# Substitutions in a minibinder against a Ubiquitin Mut7-C domain-containing protein

The target was a bacterial Ubiquitin Mut7-C domain-containing protein.

Target sequence: MALRLMLAATLRRYIPGYNGETGYEVSVEQASTVRDLCRQLRVPEKEVKLIMIDGVAAGWDSILTGNERVALFPPIGGG

Starting binder sequence: DFSGLSELNRRRVESAILIARDAGRALRANAGDPRASREALQQAFEGTQFIVSQLRNSGLSEDQLDRISAALFRRVRDILLAQ

Co-folded model of the target and the binder:
């Protein structure tokens, strides 16, 4: 089973080989959280404002089964 | 209108609206900053496209998907333009 990670443009730099149309496939261990996924992929938590699992808002401690589509969105900023 | 959607697809539509509202707040907070404004618009539309792809994968007919996605993009645009 493969989880598909979808990243807003500014987060894509953390994932070499990210495909803008299909995202990035990754395998996760049993009972992994979104936090664990980001640790595995070295995506800093402070760079993520919104988390979606299969199109529904989710949290850092949400449990992944390994076949979801996870989308991460950064804070919008700059001044 | 979004009537007739399953509960899961309704939550997906709500998630796109959440992204759009966050982007709208960023536009207001960063008025006069073209880069921040561009980032906000890009994120709103990228988020909406992501949600439309989830709806496509959920078994909607092509006609339902076209109608719902047009309505969703219209709602997102309205949110972004409203102050």
């Amino acid at each position: 089973m493969a989880l598909r990670l979808m990243l807003a443009a500014t987060l894509r730099r953390y994932i070499p080989g990210y495909n803008g149309e299909t995202g990035y496939e990754v395998s996760v261990e049993q009972a992994s959280t979104v936090r664990d996924l980001c640790r595995q992929l070295r995506v800093p938590e402070k760079e993520v404002k919104l988390i979606m699992i299969d199109g529904v808002a989710a949290g850092w401690d949400s449990i992944l089964t390994g076949n979801e589509r996870v989308a991460l969105f950064p804070p919008i900023g700059g001044g | 209108d979004f009537s007739g959607l399953s509960e899961l697809n309704r939550r997906r539509v709500e998630s796109a609206i959440l992204i759009a509202r966050d982007a709208g707040r960023a536009l207001r907070a960063n008025a006069g900053d073209p880069r921040a404004s561009r980032e906000a618009l890009q994120q709103a539309f990228e988020g909406t496209q992501f949600i439309v792809s989830q709806l496509r994968n959920s078994g909607l007919s092509e006609d339902q998907l076209d109608r719902i996605s047009a309505a969703l993009f219209r709602r997102v645009r309205d949110i972004l333009l409203a102050q």

All structures and effects on binding here were computed rather than measured, and are best read as plausible estimates.

## Around the target's D54 and R69

Trial 1 combined R12L in the binder's first helix with Q54R in its second, and computed binding went down sharply. Binder R12 had hydrogen-bonded to the backbone of target D54 and rested on G55, while binder Q54 lay against target D54. The variant could not be placed reliably on the target, and neither substitution could be singled out. The starting design remained the baseline.

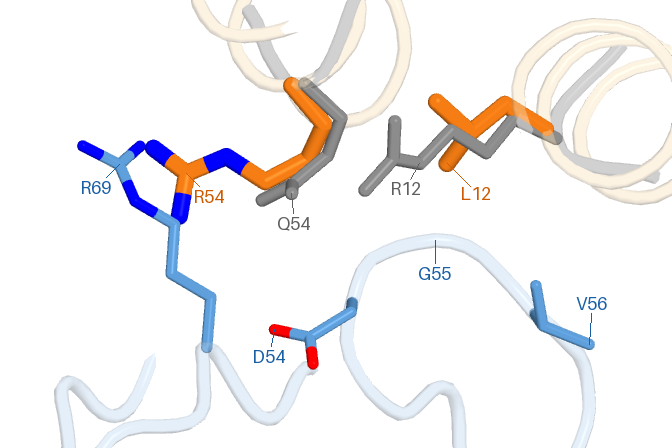
R12L and Q54R laid onto the earlier design's pose, with old side chains gray, new ones orange, and target D54, G55, V56 and R69 blue. Here and below, any dashes link polar atoms that lie close in one sampled model; only those that persist from model to model count as bonds in the text.

Trial 2 made Q54E alone. Computed binding went up, and the variant became the baseline. The glutamate still touched target D54, but also reached G55 and formed a salt bridge with R69. That bridge probably outweighed two like-charge pairings: binder E54 near target D54, and binder R12 near target R69.

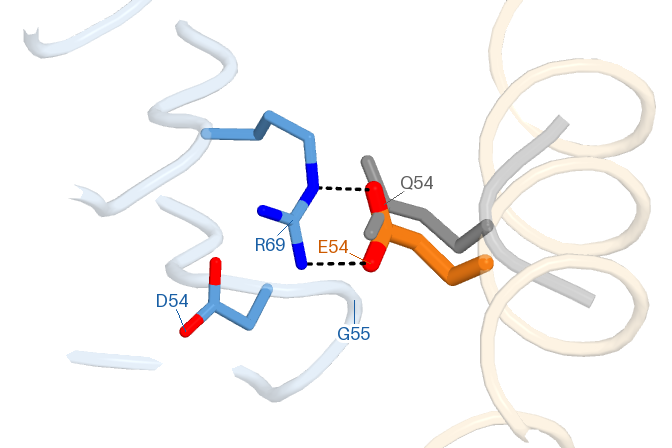
Q54E beside target D54, G55 and R69.

## The target's strands and the I76 loop

Trial 3 paired N30H in a binder loop with F50W in the second helix. Computed binding rose, and both were kept. N30 had only grazed target I76, whereas H30 hydrogen-bonded to its backbone and touched G77. The larger ring of W50 retained target M6 and A71 and added R69, and binder E39 gained a hydrogen bond to the target's G77 backbone. Either substitution, or both, could have supplied the benefit.

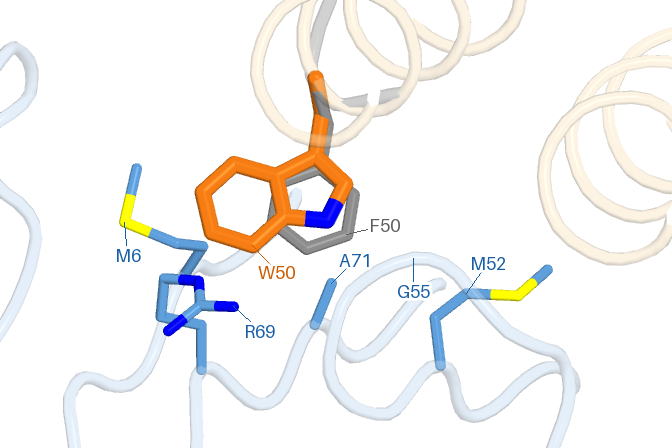
F50W with target M6, M52, R69 and A71.

In trial 4, I51V in the second helix left computed binding essentially unchanged, so I51 stayed. The shorter side chain touched target M52 instead of G55. Binder S15 meanwhile exchanged packing on target M52 for A57 and lost its hydrogen bond to the G55 backbone, a rearrangement with little apparent net cost.

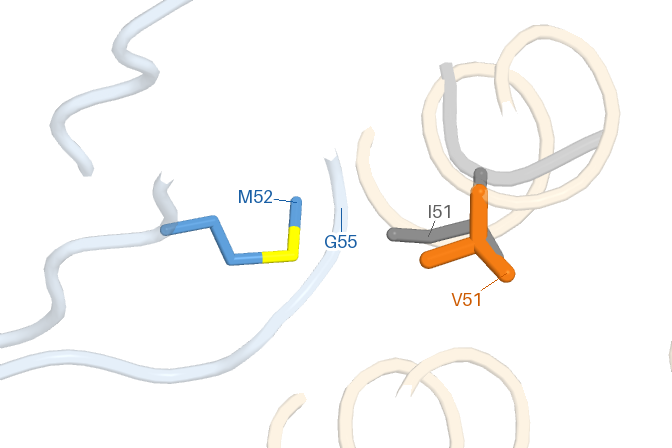
I51V next to target M52 and G55.

Trial 5 introduced I19Y in the first helix, and computed binding fell steeply. Isoleucine had rested on the nonpolar target residues M52 and F73; tyrosine kept F73 but traded M52 for L50. Binder S15 shifted as it had in trial 4, so that shift alone was an unlikely cause. The bulky ring and its polar hydroxyl probably fitted this patch poorly.

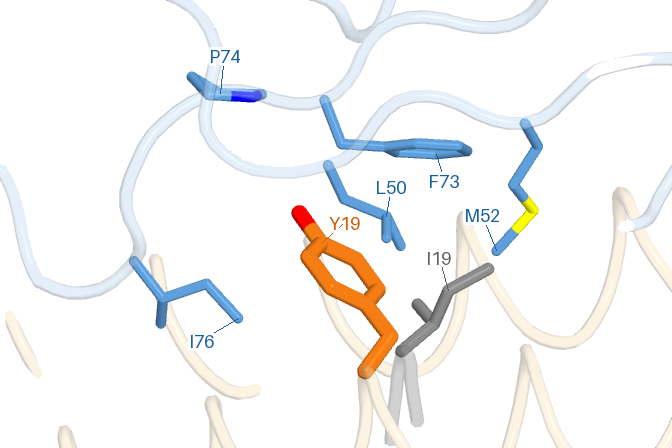
I19Y among target L50, M52, F73 and I76.

With A40I in the second helix, trial 6 lowered computed binding. Both side chains touched target I76, but binder I19 lost target F73 and gained L50, and binder S15 lost its bond to target G55. The extra bulk may have nudged the binder out of its seating.

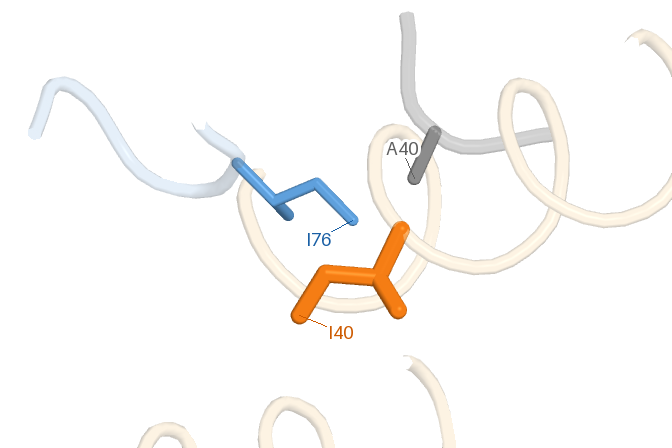
A40I beside target I76.

## The first helix and the target's D54 to A57 segment

Trial 7 tested S15I, and computed binding dropped sharply. Serine had lain against target M52 and V56 while hydrogen-bonding to the backbones of G55 and A57. With isoleucine, no dependable bound arrangement emerged. A larger side chain with no hydroxyl was presumably ill suited to such a close approach to the target backbone.

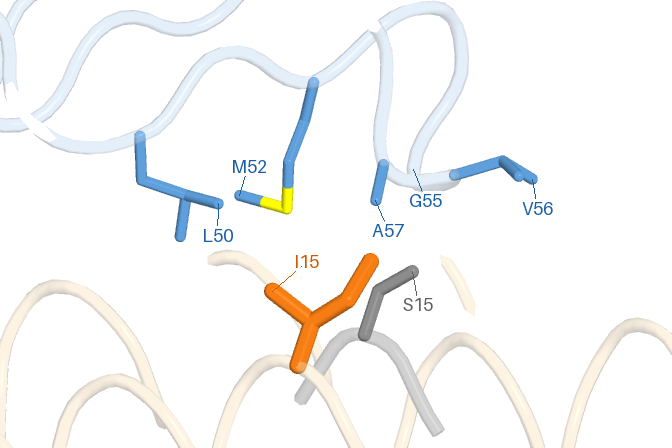
S15I with target M52, G55, V56 and A57.

Trial 8 reversed a charge with R12E, which sent computed binding down. Glutamate still touched target G55 and removed the like-charge pairing with target R69, but the hydrogen bond to the D54 backbone disappeared. Arginine can donate a hydrogen bond to a backbone carbonyl and charged glutamate cannot, so that bond seemed to matter more than relieving the repulsion.

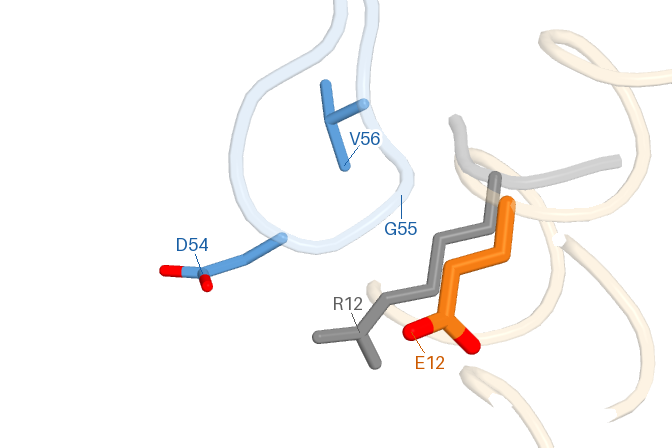
R12E near target D54, G55 and V56.

## Near the target's K49, I76 and G77

Trial 9 placed A23V in the first helix, and computed binding declined. Alanine had just brushed target I76, and valine made no consistent target contact. Binder I19 lost target F73 and binder S15 lost its bond to target G55, much as with A40I, which suggested an indirect effect on how the helix sat.

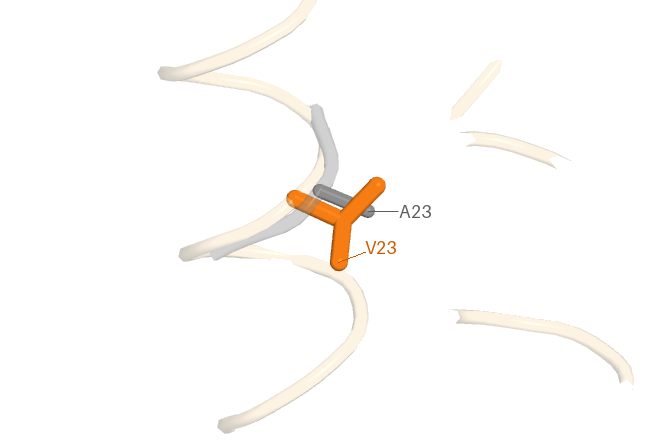
A23V with the old binder laid onto the new pose and no target residue near enough to draw.

Trial 10 made the same exchange in the second helix, A36V. Computed binding went up, and V36 joined the baseline. Alanine had scarcely reached target I76 and G77, whereas valine packed against G77. Its added methyl groups probably filled spare room beside the loop, offsetting the loss of binder H30's hydrogen bond to target I76.

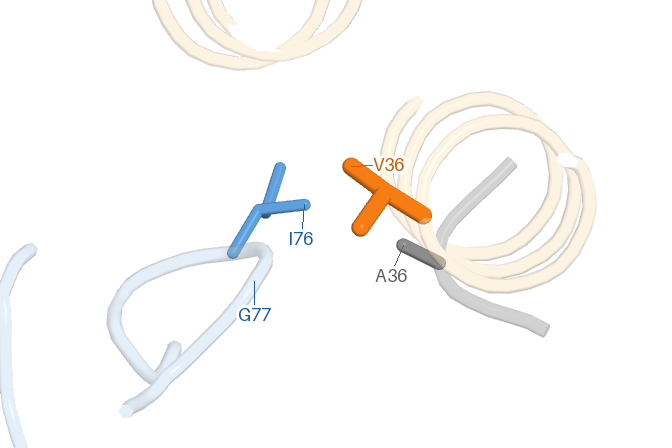
A36V alongside target I76 and G77.

In trial 11, D22H in the first helix reduced computed binding. Histidine kept aspartate's contacts with target K49 and L50, added I76 and hydrogen-bonded to the P74 backbone. However, the salt bridge to K49 was gone, and binder Q43 lost target F73. The new contacts apparently could not make up for these losses.

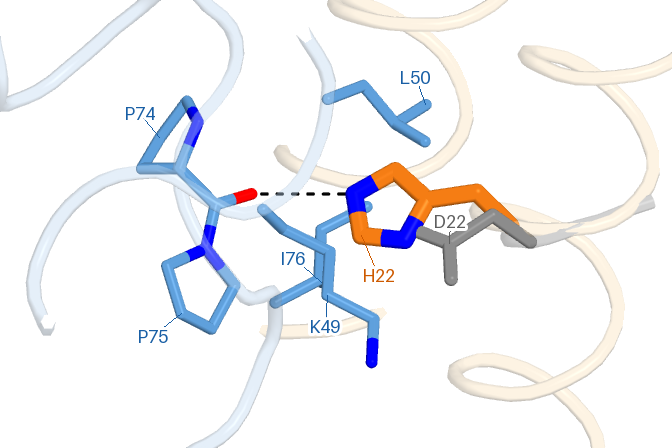
D22H with target K49, L50, P74 and I76.

## Side chains along the target backbone

Trial 12 combined S15W and V36N, and computed binding went far down. In the baseline, S15 had bonded to the backbones of target G55 and A57, and V36 had rested on target G77. No trustworthy complex was predicted for the variant. Crowding by tryptophan would agree with the S15I result, but its effect was not separated from that of V36N.

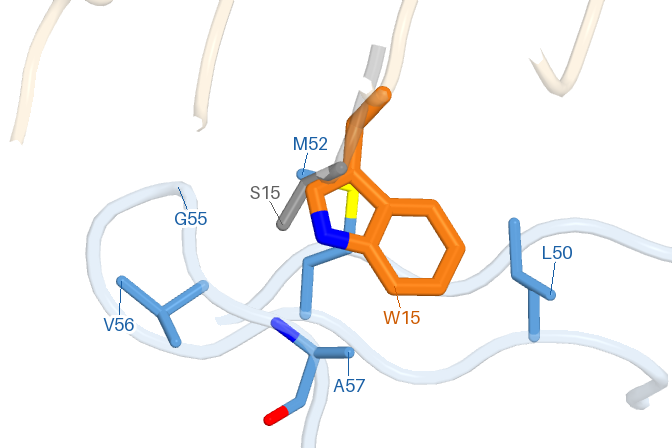
S15W among target M52, G55, V56 and A57.

After Q43L in the second helix, in trial 13, computed binding fell. Glutamine had packed against target F73, P74 and I76 and hydrogen-bonded to the P74 backbone. Leucine exchanged F73 for target A8 and could not make that bond. The position appeared to favor a side chain offering a polar tip as well as packing.

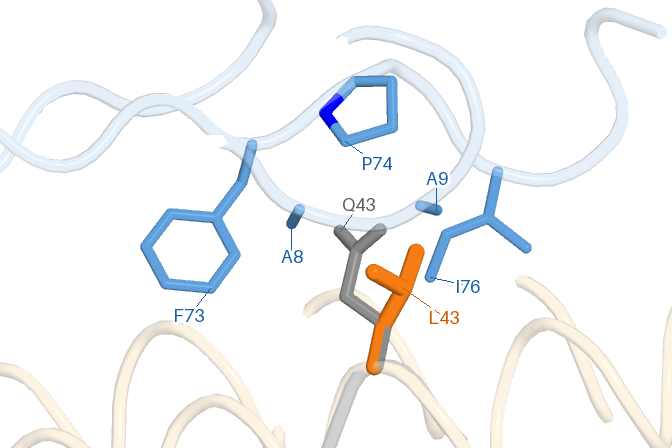
Q43L with target A8, F73, P74 and I76.

Trial 14 made S15T, which raised computed binding and was carried forward. Threonine kept the hydrogen bond to the target's A57 backbone, lost the one to G55, and packed against G55 and A57 as well as M52 and V56. Target M52 also gained binder I51 as a neighbor while losing I19. One added methyl group probably improved the fit while preserving the hydroxyl.

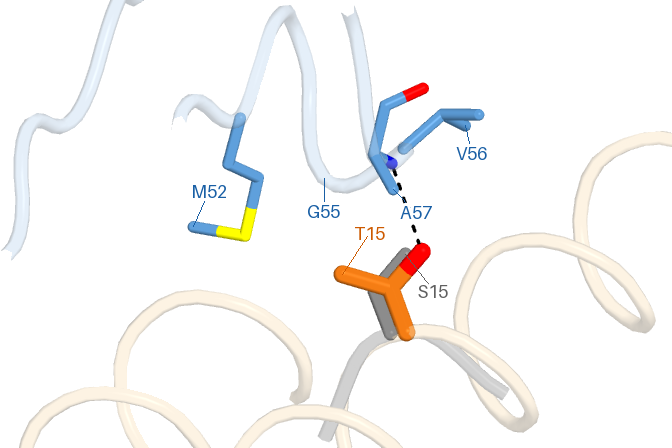
S15T beside target M52, G55, V56 and A57.

Trial 15 introduced R12Y, and computed binding went down steeply. Tyrosine lay on target G55 and V56 but lacked arginine's hydrogen bond to the D54 backbone. Binder D22 also lost its packing against target K49 and L50. As with R12E, the missing backbone bond was a likely contributor.

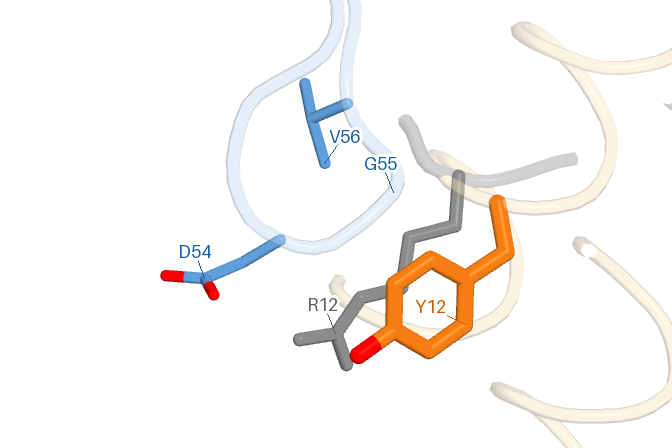
R12Y near target D54, G55 and V56.

In trial 16, R12Y together with A40M took computed binding far below the baseline. R12 had held the target's D54 backbone and A40 had touched target I76, but the variant's placement was too uncertain to assign new contacts. R12Y had caused a large drop alone, so methionine's own effect remained unknown, except that it provided no rescue.

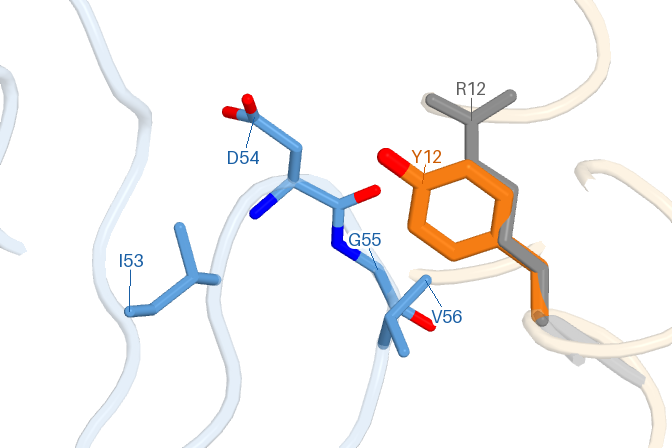
R12Y laid onto the earlier design's pose, with target I53, D54, G55 and V56.

Trial 17 tested T15I, and the fall in computed binding was large. Isoleucine still packed against target M52, V56 and A57, but lost G55 and the hydrogen bond to A57. Binder R11 and D22 lost packing too, although I19, E46 and W50 gained contacts. Since threonine and isoleucine are both beta-branched, the missing hydroxyl or the extra size was a likelier cause than branching.

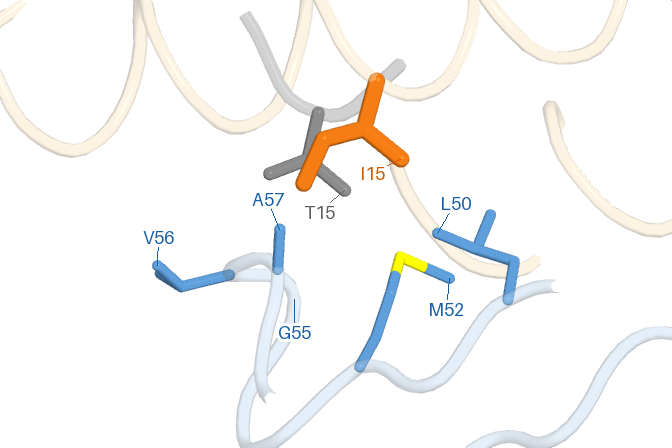
T15I with target M52, G55, V56 and A57.

## The edges at the target's V56 and G77

Trial 18 paired R11Y in the first helix with H30T in the loop, and computed binding dropped markedly. Tyrosine touched target V56 as arginine had. H30 by then only skimmed target I76 and G77, and threonine made no lasting contact. Binder D22 lost target L50 and binder V36 lost target G77, but these modest changes did not readily explain so large a fall.

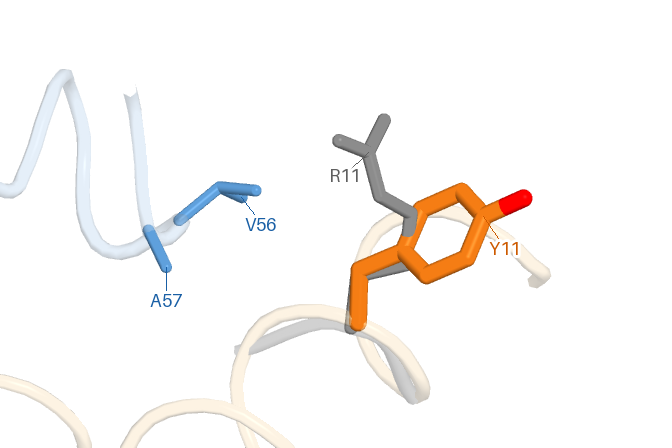
R11Y beside target V56 and A57.

## The whole interface

The best design came from trial 14 and carried S15T, N30H, A36V, F50W and Q54E. Its computed binding was far above that of the starting design, and its interface was predicted with confidence.

Final binder sequence: DFSGLSELNRRRVETAILIARDAGRALRAHAGDPRVSREALQQAFEGTQWIVSELRNSGLSEDQLDRISAALFRRVRDILLAQ

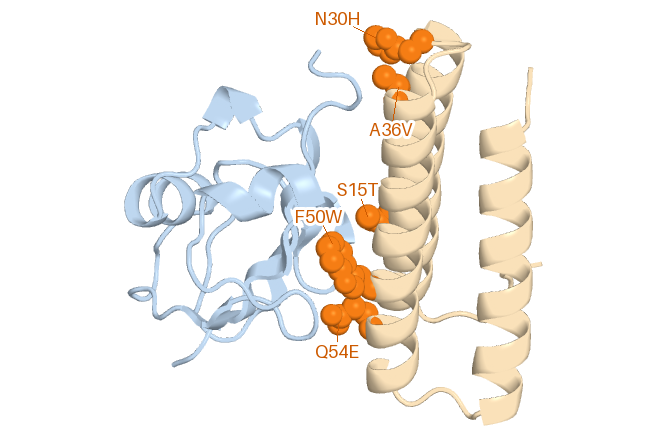
The final complex, with the target pale blue, the binder pale orange, and side chains that differ from the start as orange spheres.

The predictions favored a binder that hydrogen-bonded to the target backbone at three places: R12 to target D54, T15 to target A57, and Q43 to target P74. Position 15 suited a small hydroxyl-bearing side chain, with threonine ahead of serine. Acidic residues were favored opposite target bases, D22 with K49 and E54 with R69. Binder E46 also paired with the target's own R12, although it was never varied.

Nonpolar packing completed the modelled interface. Binder I19 rested on target F73, I51 on M52 and G55, and V36 on G77, with valine also tolerated at position 51. Binder W50 spread across target M6, L7, M52, A71 and F73, though its contribution was never separated from that of H30.

The predictions disfavored giving up R12, D22 or Q43, even for new contacts. They also argued against isoleucine at position 15, tyrosine at 19, and larger branched side chains at 23 and 40, where alanine was the preferred neighbor of the target's I76 loop.